User: The target is a GreA/GreB family elongation factor from Paraburkholderia.

Target sequence: MRKKIRYLTELDVARLEKSASEPGAPPSREALLDELLDSAEIVEGAQIAANVVTMNSRVTLVDEGSGGSLTWTVVYPQHADIGAGRLNVFSPAGLALLGAKRGDTVRFTPPGGSTQTLKIEKVLFQPEAAGDLAL

Starting nanobody, numbered sequentially along its chain: DVQLVESGGGLVQPGGSLRLSCAASGDISSINAMGWYRQAPGKQRELVATIFDDGTTIYADSVKGRFTISRDNAKNTVYLQMNSLRPEDTAVYYCNAFRLDDDDRPLSYWGQGTLVTVSS

Structure prediction before any mutation:
């Protein structure tokens, strides 16, 4: 099976590694991050394409089966709030989205649930494209 | 086109507070997000806070709990309330307005910047 290449910024990788190794973090986060990095191309934030989902990006998604839509912002765990649409990056959905591009179809299976298949319709906001040069 | 005018910067002691304002005018109906970025001497410009058209906010980790972004839609003005200021918050603060064009390409509009100095 061909693996889709993920595109991550150097800054996001550094922050994700720090987040995954924090005291009290579930030990599975480091393994999940390592798996993501195995399929990733790491780029400077100034060079990342504006259609890539980066940390703090806001995206619209369409369920290809139902046609239903939703909007998520991909955030670090301490900022997560599902009721406000802030999606924990280490969740199955977050890991499926990070580094993917507009137009990609992502699949993930929530714990205790069935596999979901969503298409990334738009990247409504990407900090790098908006002007976050500390990338 | 969109014009942004910042105000509220100044000199303040550590532990103090400032409130920045950014008034937007022009063709503002298509703006998806407004926010604040800052650039300290010798550093790259970084995101501080963003507020989206539905009221959702994001913050840089370094300012969460100390800074609050808010919007007054009647005045087309975005505010940054900065509390518990530290010397490392010293920077020029820029207002930004962000949208996608008809081809979903990003467009940003910038103010001229307002200087915040935190020093004893």
């Amino acid at each position: 099976m061909r693996k889709k290449i993920r595109y991550l910024t150097e800054l996001d990788v550094a922050r994700l590694e720090k987040s995954a190794s924090e005291p009290g973090a579930p030990p599975s986060r480091e393994a999940l991050l390592d798996e993501l990095l195995d399929s990733a191309e790491i780029v400077e934030g100034a060079q990342i394409a504006a259609n890539v989902v980066t940390m703090n990006s806001r995206v619209t998604l369409v369920d290809e089966g139902s046609g239903g839509s939703l909007t998520w912002t991909v955030v670090y765990p301490q900022h997560a709030d599902i009721g406000a649409g802030r999606l924990n990056v280490f969740s199955p959905a977050g890991l499926a989205l990070l580094g993917a591009k507009r137009g990609d179809t992502v699949r993930f299976t929530p714990p205790g649930g069935s596999t979901q298949t969503l298409k990334i319709e738009k990247v409504l906001f990407q900090p790098e494209a908006a002007g976050d040069l500390a990338l | 086109d969109v014009q942004l005018v910042e105000s509220g910067g100044g000199l303040v002691q550590p532990g103090g507070s400032l409130r920045l304002s950014c008034a937007a005018s022009g063709d503002i109906s298509s703006i998806n997000a407004m926010g604040w970025y800052r650039q300290a001497p010798g550093k790259q410009r970084e995101l501080v806070a963003t507020i989206f058209d539905d009221g959702t906010t994001i913050y840089a980790d370094s300012v969460k709990g100390r800074f609050t972004i808010s919007r007054d839609n009647a005045k087309n003005t975005v505010y940054l309330q900065m509390n518990s200021l530290r010397p490392e918050d010293t920077a020029v603060y820029y207002c930004n307005a962000f949208r996608l064009d008809d081809d979903d390409r990003p467009l940003s509009y910038w103010g001229q910047g307002t200087l915040v100095t935190v020093s004893s």

Expert: Every structure and binding outcome here is a computational prediction, not a measurement.

User: The first mutant has histidine in place of binder Ile58 and tyrosine in place of Ser108. Ile58 rests against target Asn56 and Phe125, while Ser108 hydrogen-bonds to the target's Ala130 backbone. What happens?

Expert: The pair is predicted to destabilize the complex severely. No reliable binding pose emerges, so neither mutation can be singled out.

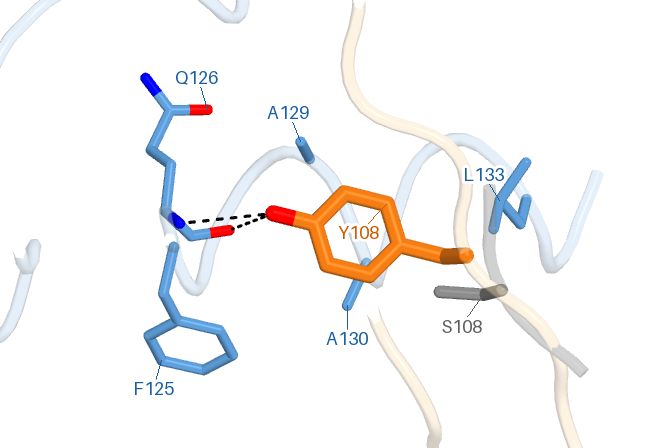
Tyrosine in place of Ser108 near target Ala129 and Ala130, with the old side chain gray, the new one orange and target residues blue. Here and below, any dashes link polar atoms that lie close in one sampled model; the text goes by what most predictions agree on, which may be fewer bonds.

User: What about glycine in place of binder Thr56, which grazes target Arg58, Ala84 and Arg86, with tyrosine in place of Asp104, which forms a salt bridge with target Lys122?

Expert: This is predicted to be harmful. Gly56 only brushes target Arg58. Tyr104 meets target Ala50, Asn51, Arg102 and Val123, but the salt bridge goes, as do framework contacts with target Gly131 and Leu133. Those losses may outweigh the gains.

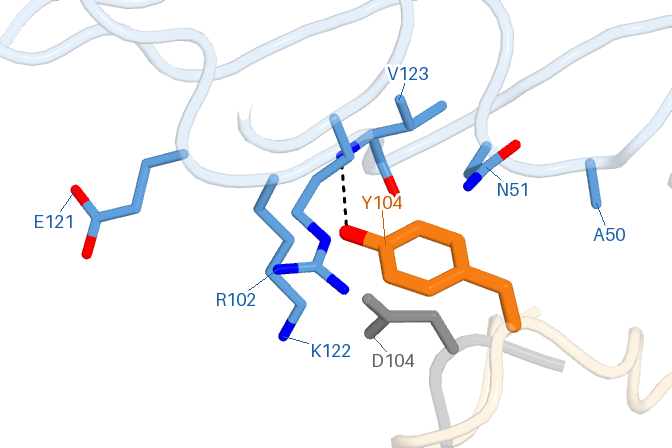
Tyrosine in place of Asp104 near target Arg102, Lys122 and Val123, with the old binder laid onto the new pose.

User: And leucine alone in place of binder Ile58, in CDR2 against target Asn56 and Phe125?

Expert: Leucine is predicted to stabilize the complex, and this mutant becomes the current lead. It keeps only the contact with target Asn56, while binder Thr56 gains a hydrogen bond to target Arg58. Branching farther from the backbone may let CDR2 settle better.

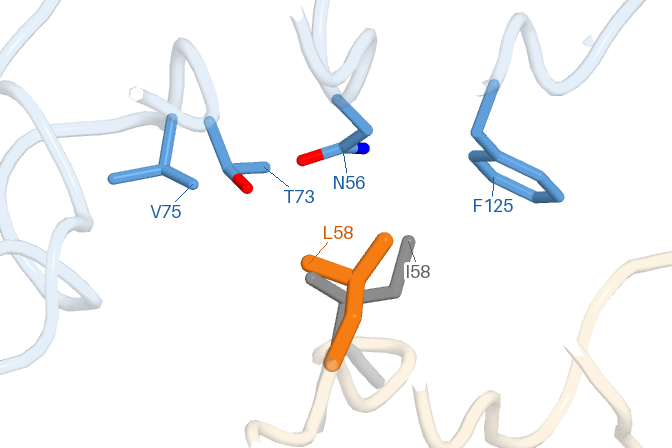
Leucine in place of Ile58 beside target Asn56 and Phe125.

User: Binder Phe52 lies against target Arg58 and Phe125, and Asp104 pairs with target Lys122. How about leucine in place of Phe52 and isoleucine in place of Asp104?

Expert: Together they are predicted to destabilize the complex. The pose shifts, Leu52 keeps target Phe125 but loses Arg58, and Ile104 merely skims target Ala50 and Asn51. Losing either the ring or the charge could be responsible.

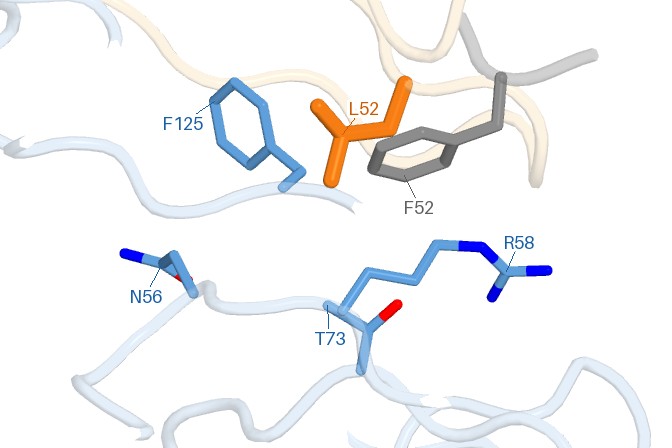
Leucine in place of Phe52 near target Arg58 and Phe125.

User: Next is phenylalanine in place of binder Tyr59, which grazes target His79, with leucine in place of Ser108, the partner of the target's Ala130 backbone.

Expert: The predicted effect is neutral, so the current lead stays. Phe59 makes no lasting contact, and Leu108 leans on target Ala130. Neither hydroxyl seems essential.

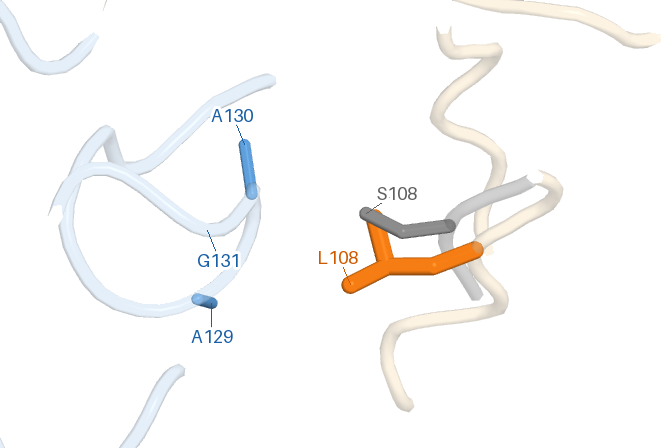
Leucine in place of Ser108 beside target Ala130.

User: In CDR3, Phe98 covers target Phe125, Ala129 and Ala130. What does histidine in place of Phe98 do?

Expert: It is predicted to be very harmful. His98 still touches target Phe125 and hydrogen-bonds to the Leu124 backbone, but leaves both alanines, and framework contacts with target Gly131 through Leu133 are lost. This nonpolar patch probably suits a larger, more hydrophobic ring.

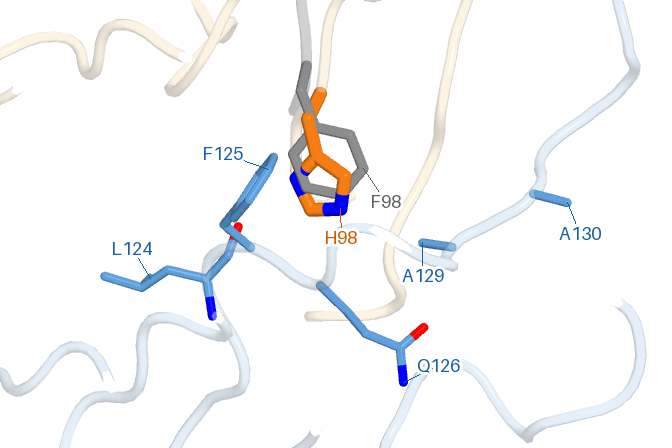
Histidine in place of Phe98 near target Phe125, Ala129 and Ala130.

User: What about isoleucine in place of both binder Leu100, which touches target Leu124, and Arg105, which has no stable contact?

Expert: The pair is predicted to be helpful, and both mutations join the current lead. Ile100 touches target Ala50 as well as Leu124, and its backbone hydrogen-bonds to target Lys122. Binder Asp104 leaves that lysine for target Asn51 and Arg102. A better-seated CDR3 is plausible, though Ile105, still without contacts, could contribute indirectly.

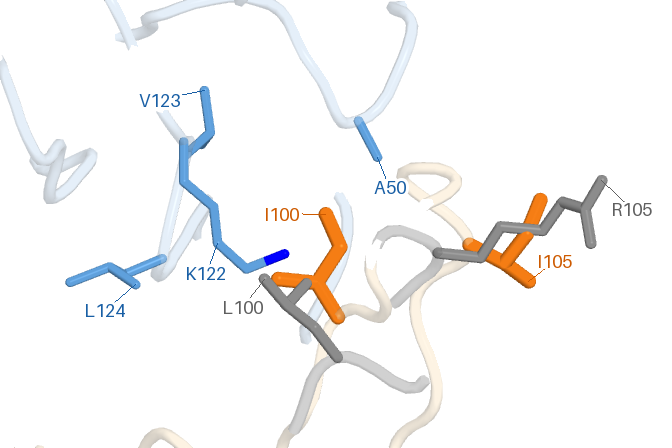
Isoleucine in place of Leu100 and Arg105, with target Ala50, Lys122 and Leu124.

User: Binder Asp53 makes no consistent contact, while Thr56 hydrogen-bonds to target Arg58. Suppose we put arginine in place of Asp53 and glycine in place of Thr56?

Expert: That is predicted to stabilize the complex, so both carry forward. Arg53 finds no partner, Gly56 only grazes target Arg58, and binder Arg45 gains contact with target Leu133. These contacts hardly explain the gain. Glycine may ease the CDR2 turn, or the changed charge may matter.

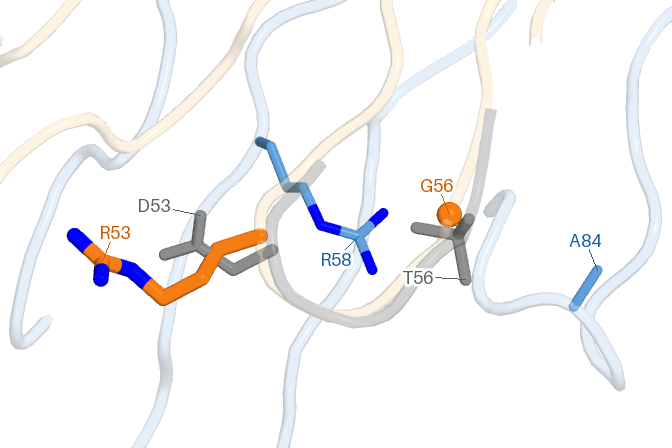
Glycine in place of Thr56 and arginine in place of Asp53, with target Arg58 and Ala84.

User: How does alanine in place of binder Pro106 fare with asparagine in place of Ser108? The proline rests on target Ala50 and Ala129, and the serine bonds to the target's Ala130 backbone.

Expert: The combination is predicted to be harmful. Ala106 keeps only target Ala129, and Asn108 bonds to that residue's backbone. Binder Asn96 loses its bond to target Ala130, and binder Tyr37 leaves target Gly131 and Asp132, suggesting a looser hold on the target's C-terminal tail.

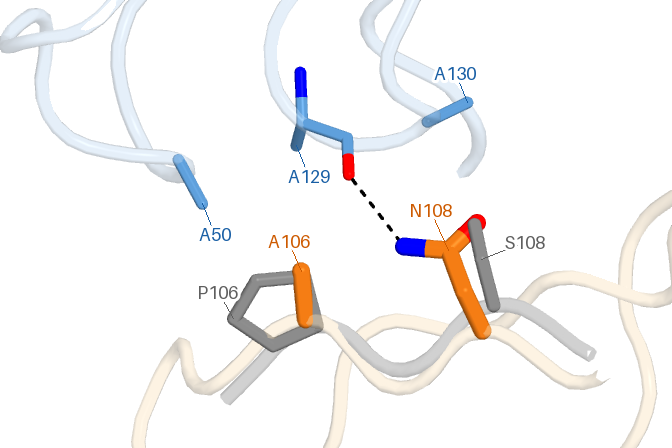
Alanine in place of Pro106 and asparagine in place of Ser108, near target Ala50, Ala129 and Ala130.

User: Now take threonine in place of binder Gly56, which grazes target Arg58, and alanine in place of Ile100, which touches target Ala50 and Leu124.

Expert: A large destabilization is predicted, with no trustworthy pose. Earlier leads tolerated Thr56, so lost hydrophobic bulk at position 100 is the likelier cause, though unproven.

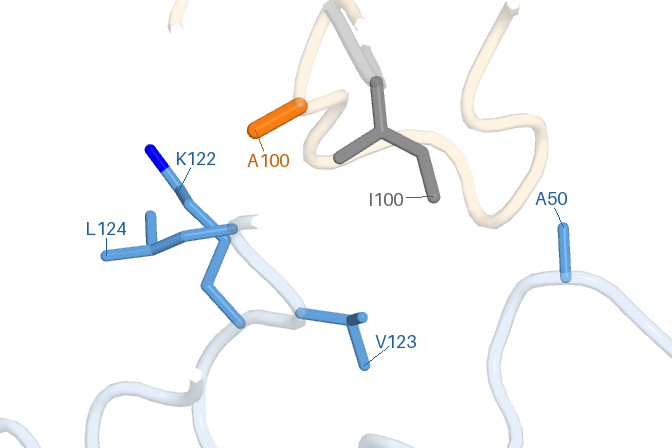
Alanine in place of Ile100 near target Ala50 and Leu124.

User: And arginine in place of binder Ser30, a CDR1 residue with no regular target contact?

Expert: It is predicted to be harmless but no improvement. Arg30 also stays clear of the target, which probably explains the indifference, although binder Lys64 loses a hydrogen bond to target His79.

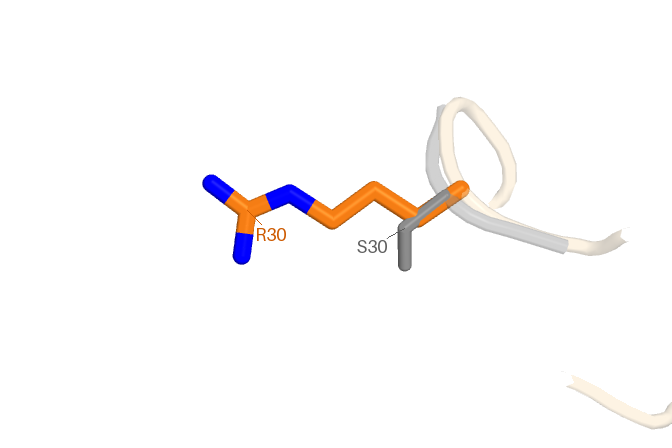
Arginine in place of Ser30, with no target residue close enough to draw.

User: Binder Asn32 just brushes target Leu124. What about aspartate in place of Asn32?

Expert: Predicted stability hardly changes, and the current lead stands. Asp32 forms a salt bridge with target Lys122 and touches Leu124, but binder Ile100 trades Leu124 for target Val123. The changes may cancel.

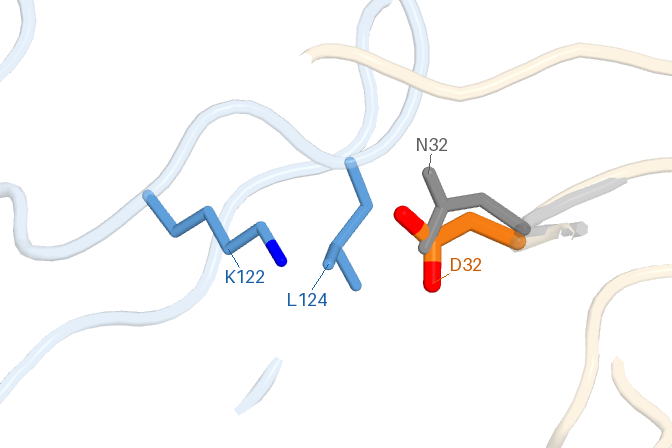
Aspartate in place of Asn32 beside target Lys122 and Leu124.

User: What does alanine in place of binder Pro106, which rests on target Ala50 and Ala129, do by itself?

Expert: Alone it is predicted to be harmless, with no gain. Ala106 only skims both target alanines, so that packing seems dispensable. The earlier pair's setback thus points to Asn108 or the combination.

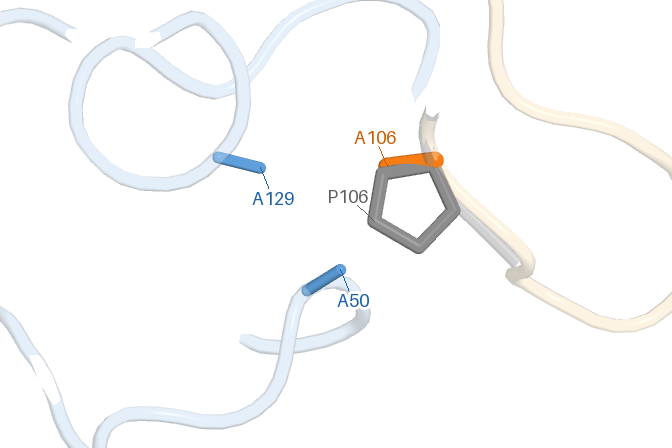
Alanine in place of Pro106 near target Ala50 and Ala129.

User: And glutamate in place of binder Ser108, with its bond to the target's Ala130 backbone?

Expert: The prediction is again neutral, leaving the current lead in place. Glu108 lightly touches target Ala129 through Gly131 without that bond, which, as with leucine, appears optional.

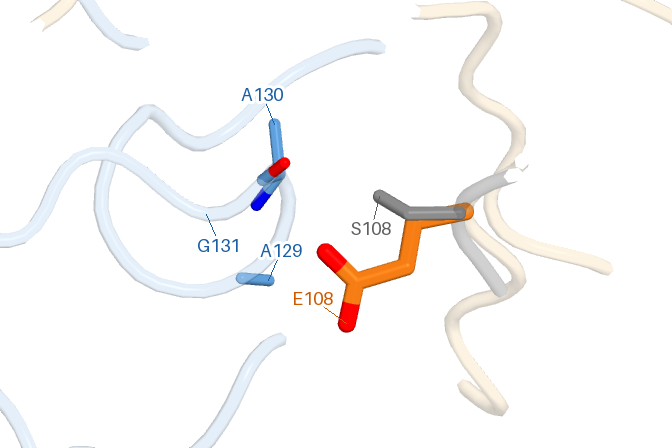
Glutamate in place of Ser108 near target Ala129, Ala130 and Gly131.

User: Binder Asp54 forms a salt bridge with target Arg58. What if we put asparagine in place of Asp54 and arginine in place of Ser108, beside target Ala130?

Expert: This mutant is predicted to destabilize the complex greatly. The nanobody docks differently, with Asn54 at target Glu17 and Arg108 at target Glu10. Both mutations make it more positive, perhaps favoring that acidic surface, but their effects cannot be separated.

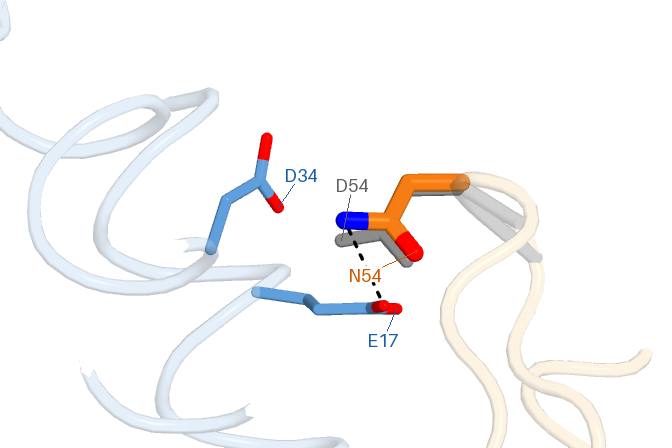
Asparagine in place of Asp54 near target Glu17 and Asp34, with the old binder laid onto the new pose.

User: How about proline in place of binder Leu58, which sits against target Asn56?

Expert: Proline is predicted to be highly harmful. It makes no lasting contact, and framework contacts with target Gly131 and Leu133 disappear. Rigid and lacking a backbone NH, it probably distorts the strand.

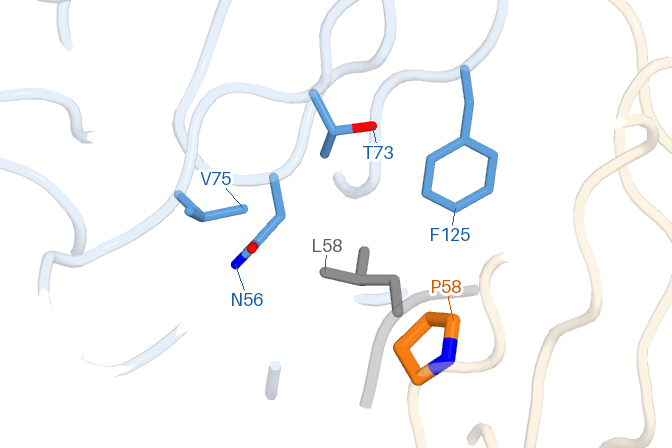
Proline in place of Leu58 near target Asn56 and Phe125.

User: And methionine in place of binder Phe52, against target Arg58 and Phe125?

Expert: A sharp destabilization is predicted. Met52 touches both residues still, so the contacts explain little. Since leucine here also fared poorly, albeit alongside another mutation, a flat aromatic face may be what suits the arginine and the neighboring ring.

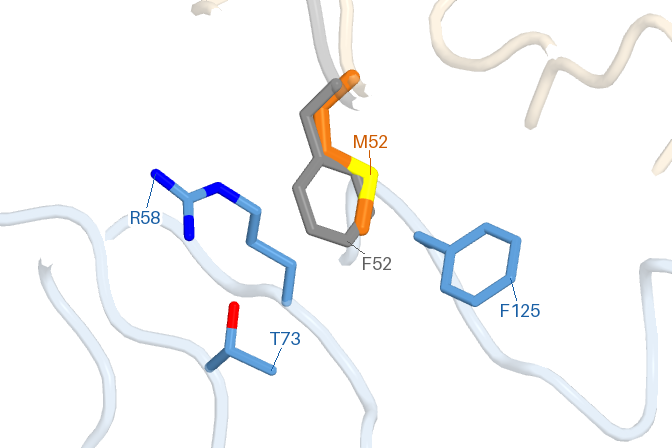
Methionine in place of Phe52 beside target Arg58 and Phe125.

User: Binder Ala33 touches target Phe125, and Asn96 bonds to the target's Ala130 backbone. What about glycine in place of Ala33 with arginine in place of Asn96?

Expert: The two are predicted to be very harmful. Gly33 loses target Phe125, Arg96 touches target Ala130 without the bond, and framework contacts with target Gly131 and Leu133 go. A gap at one site or crowding at the other could be responsible.

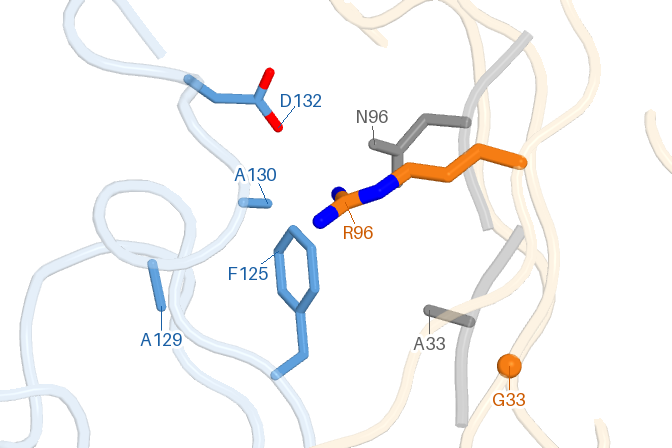
Arginine in place of Asn96 and glycine in place of Ala33, near target Phe125 and Ala130.

User: Which design comes out best, and what does this target want?

Expert: The best carries Arg53, Gly56, Leu58, Ile100 and Ile105. It is predicted to bind far better than the start, with a confidently modelled interface.

Final sequence: DVQLVESGGGLVQPGGSLRLSCAASGDISSINAMGWYRQAPGKQRELVATIFRDGGTLYADSVKGRFTISRDNAKNTVYLQMNSLRPEDTAVYYCNAFRIDDDDIPLSYWGQGTLVTVSS

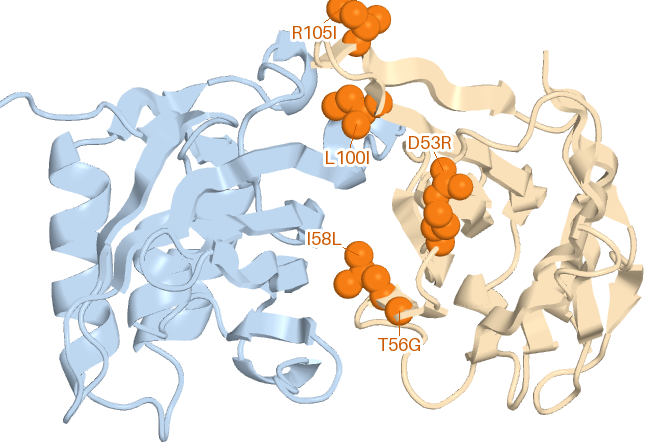
The whole final complex, with the target pale blue, the binder pale orange and side chains that differ from the start as orange spheres.

The predictions favor surrounding target Phe125 with binder Ala33, Thr50 and aromatic rings at 52 and 98. They favor leucine at binder position 58 against target Asn56, and a branched hydrophobic side chain at 100 against target Ala50 and Leu124. Binder aspartates 54, 102 and 104 complement target Arg58, Lys122 and Arg102 respectively, while binder Asp61 and Lys64 hydrogen-bond to target Gln78 and His79.

The target's tail, Ala130 through Ala134, is held by binder Asn96 and framework residues Tyr37, Gln44, Arg45, Leu47 and Trp110, a grip that loosens in many of the poorer mutants. Binder positions 30, 32, 106 and 108 tolerate some substitutions without predicted gain.

The predictions argue against replacing either aromatic ring or putting proline at 58. Less certainly, because these mutations came in pairs, they disfavor shrinking binder residues 33 or 100, removing the acids at 54 or 104, and placing arginine at 96 or tyrosine, asparagine or arginine at 108.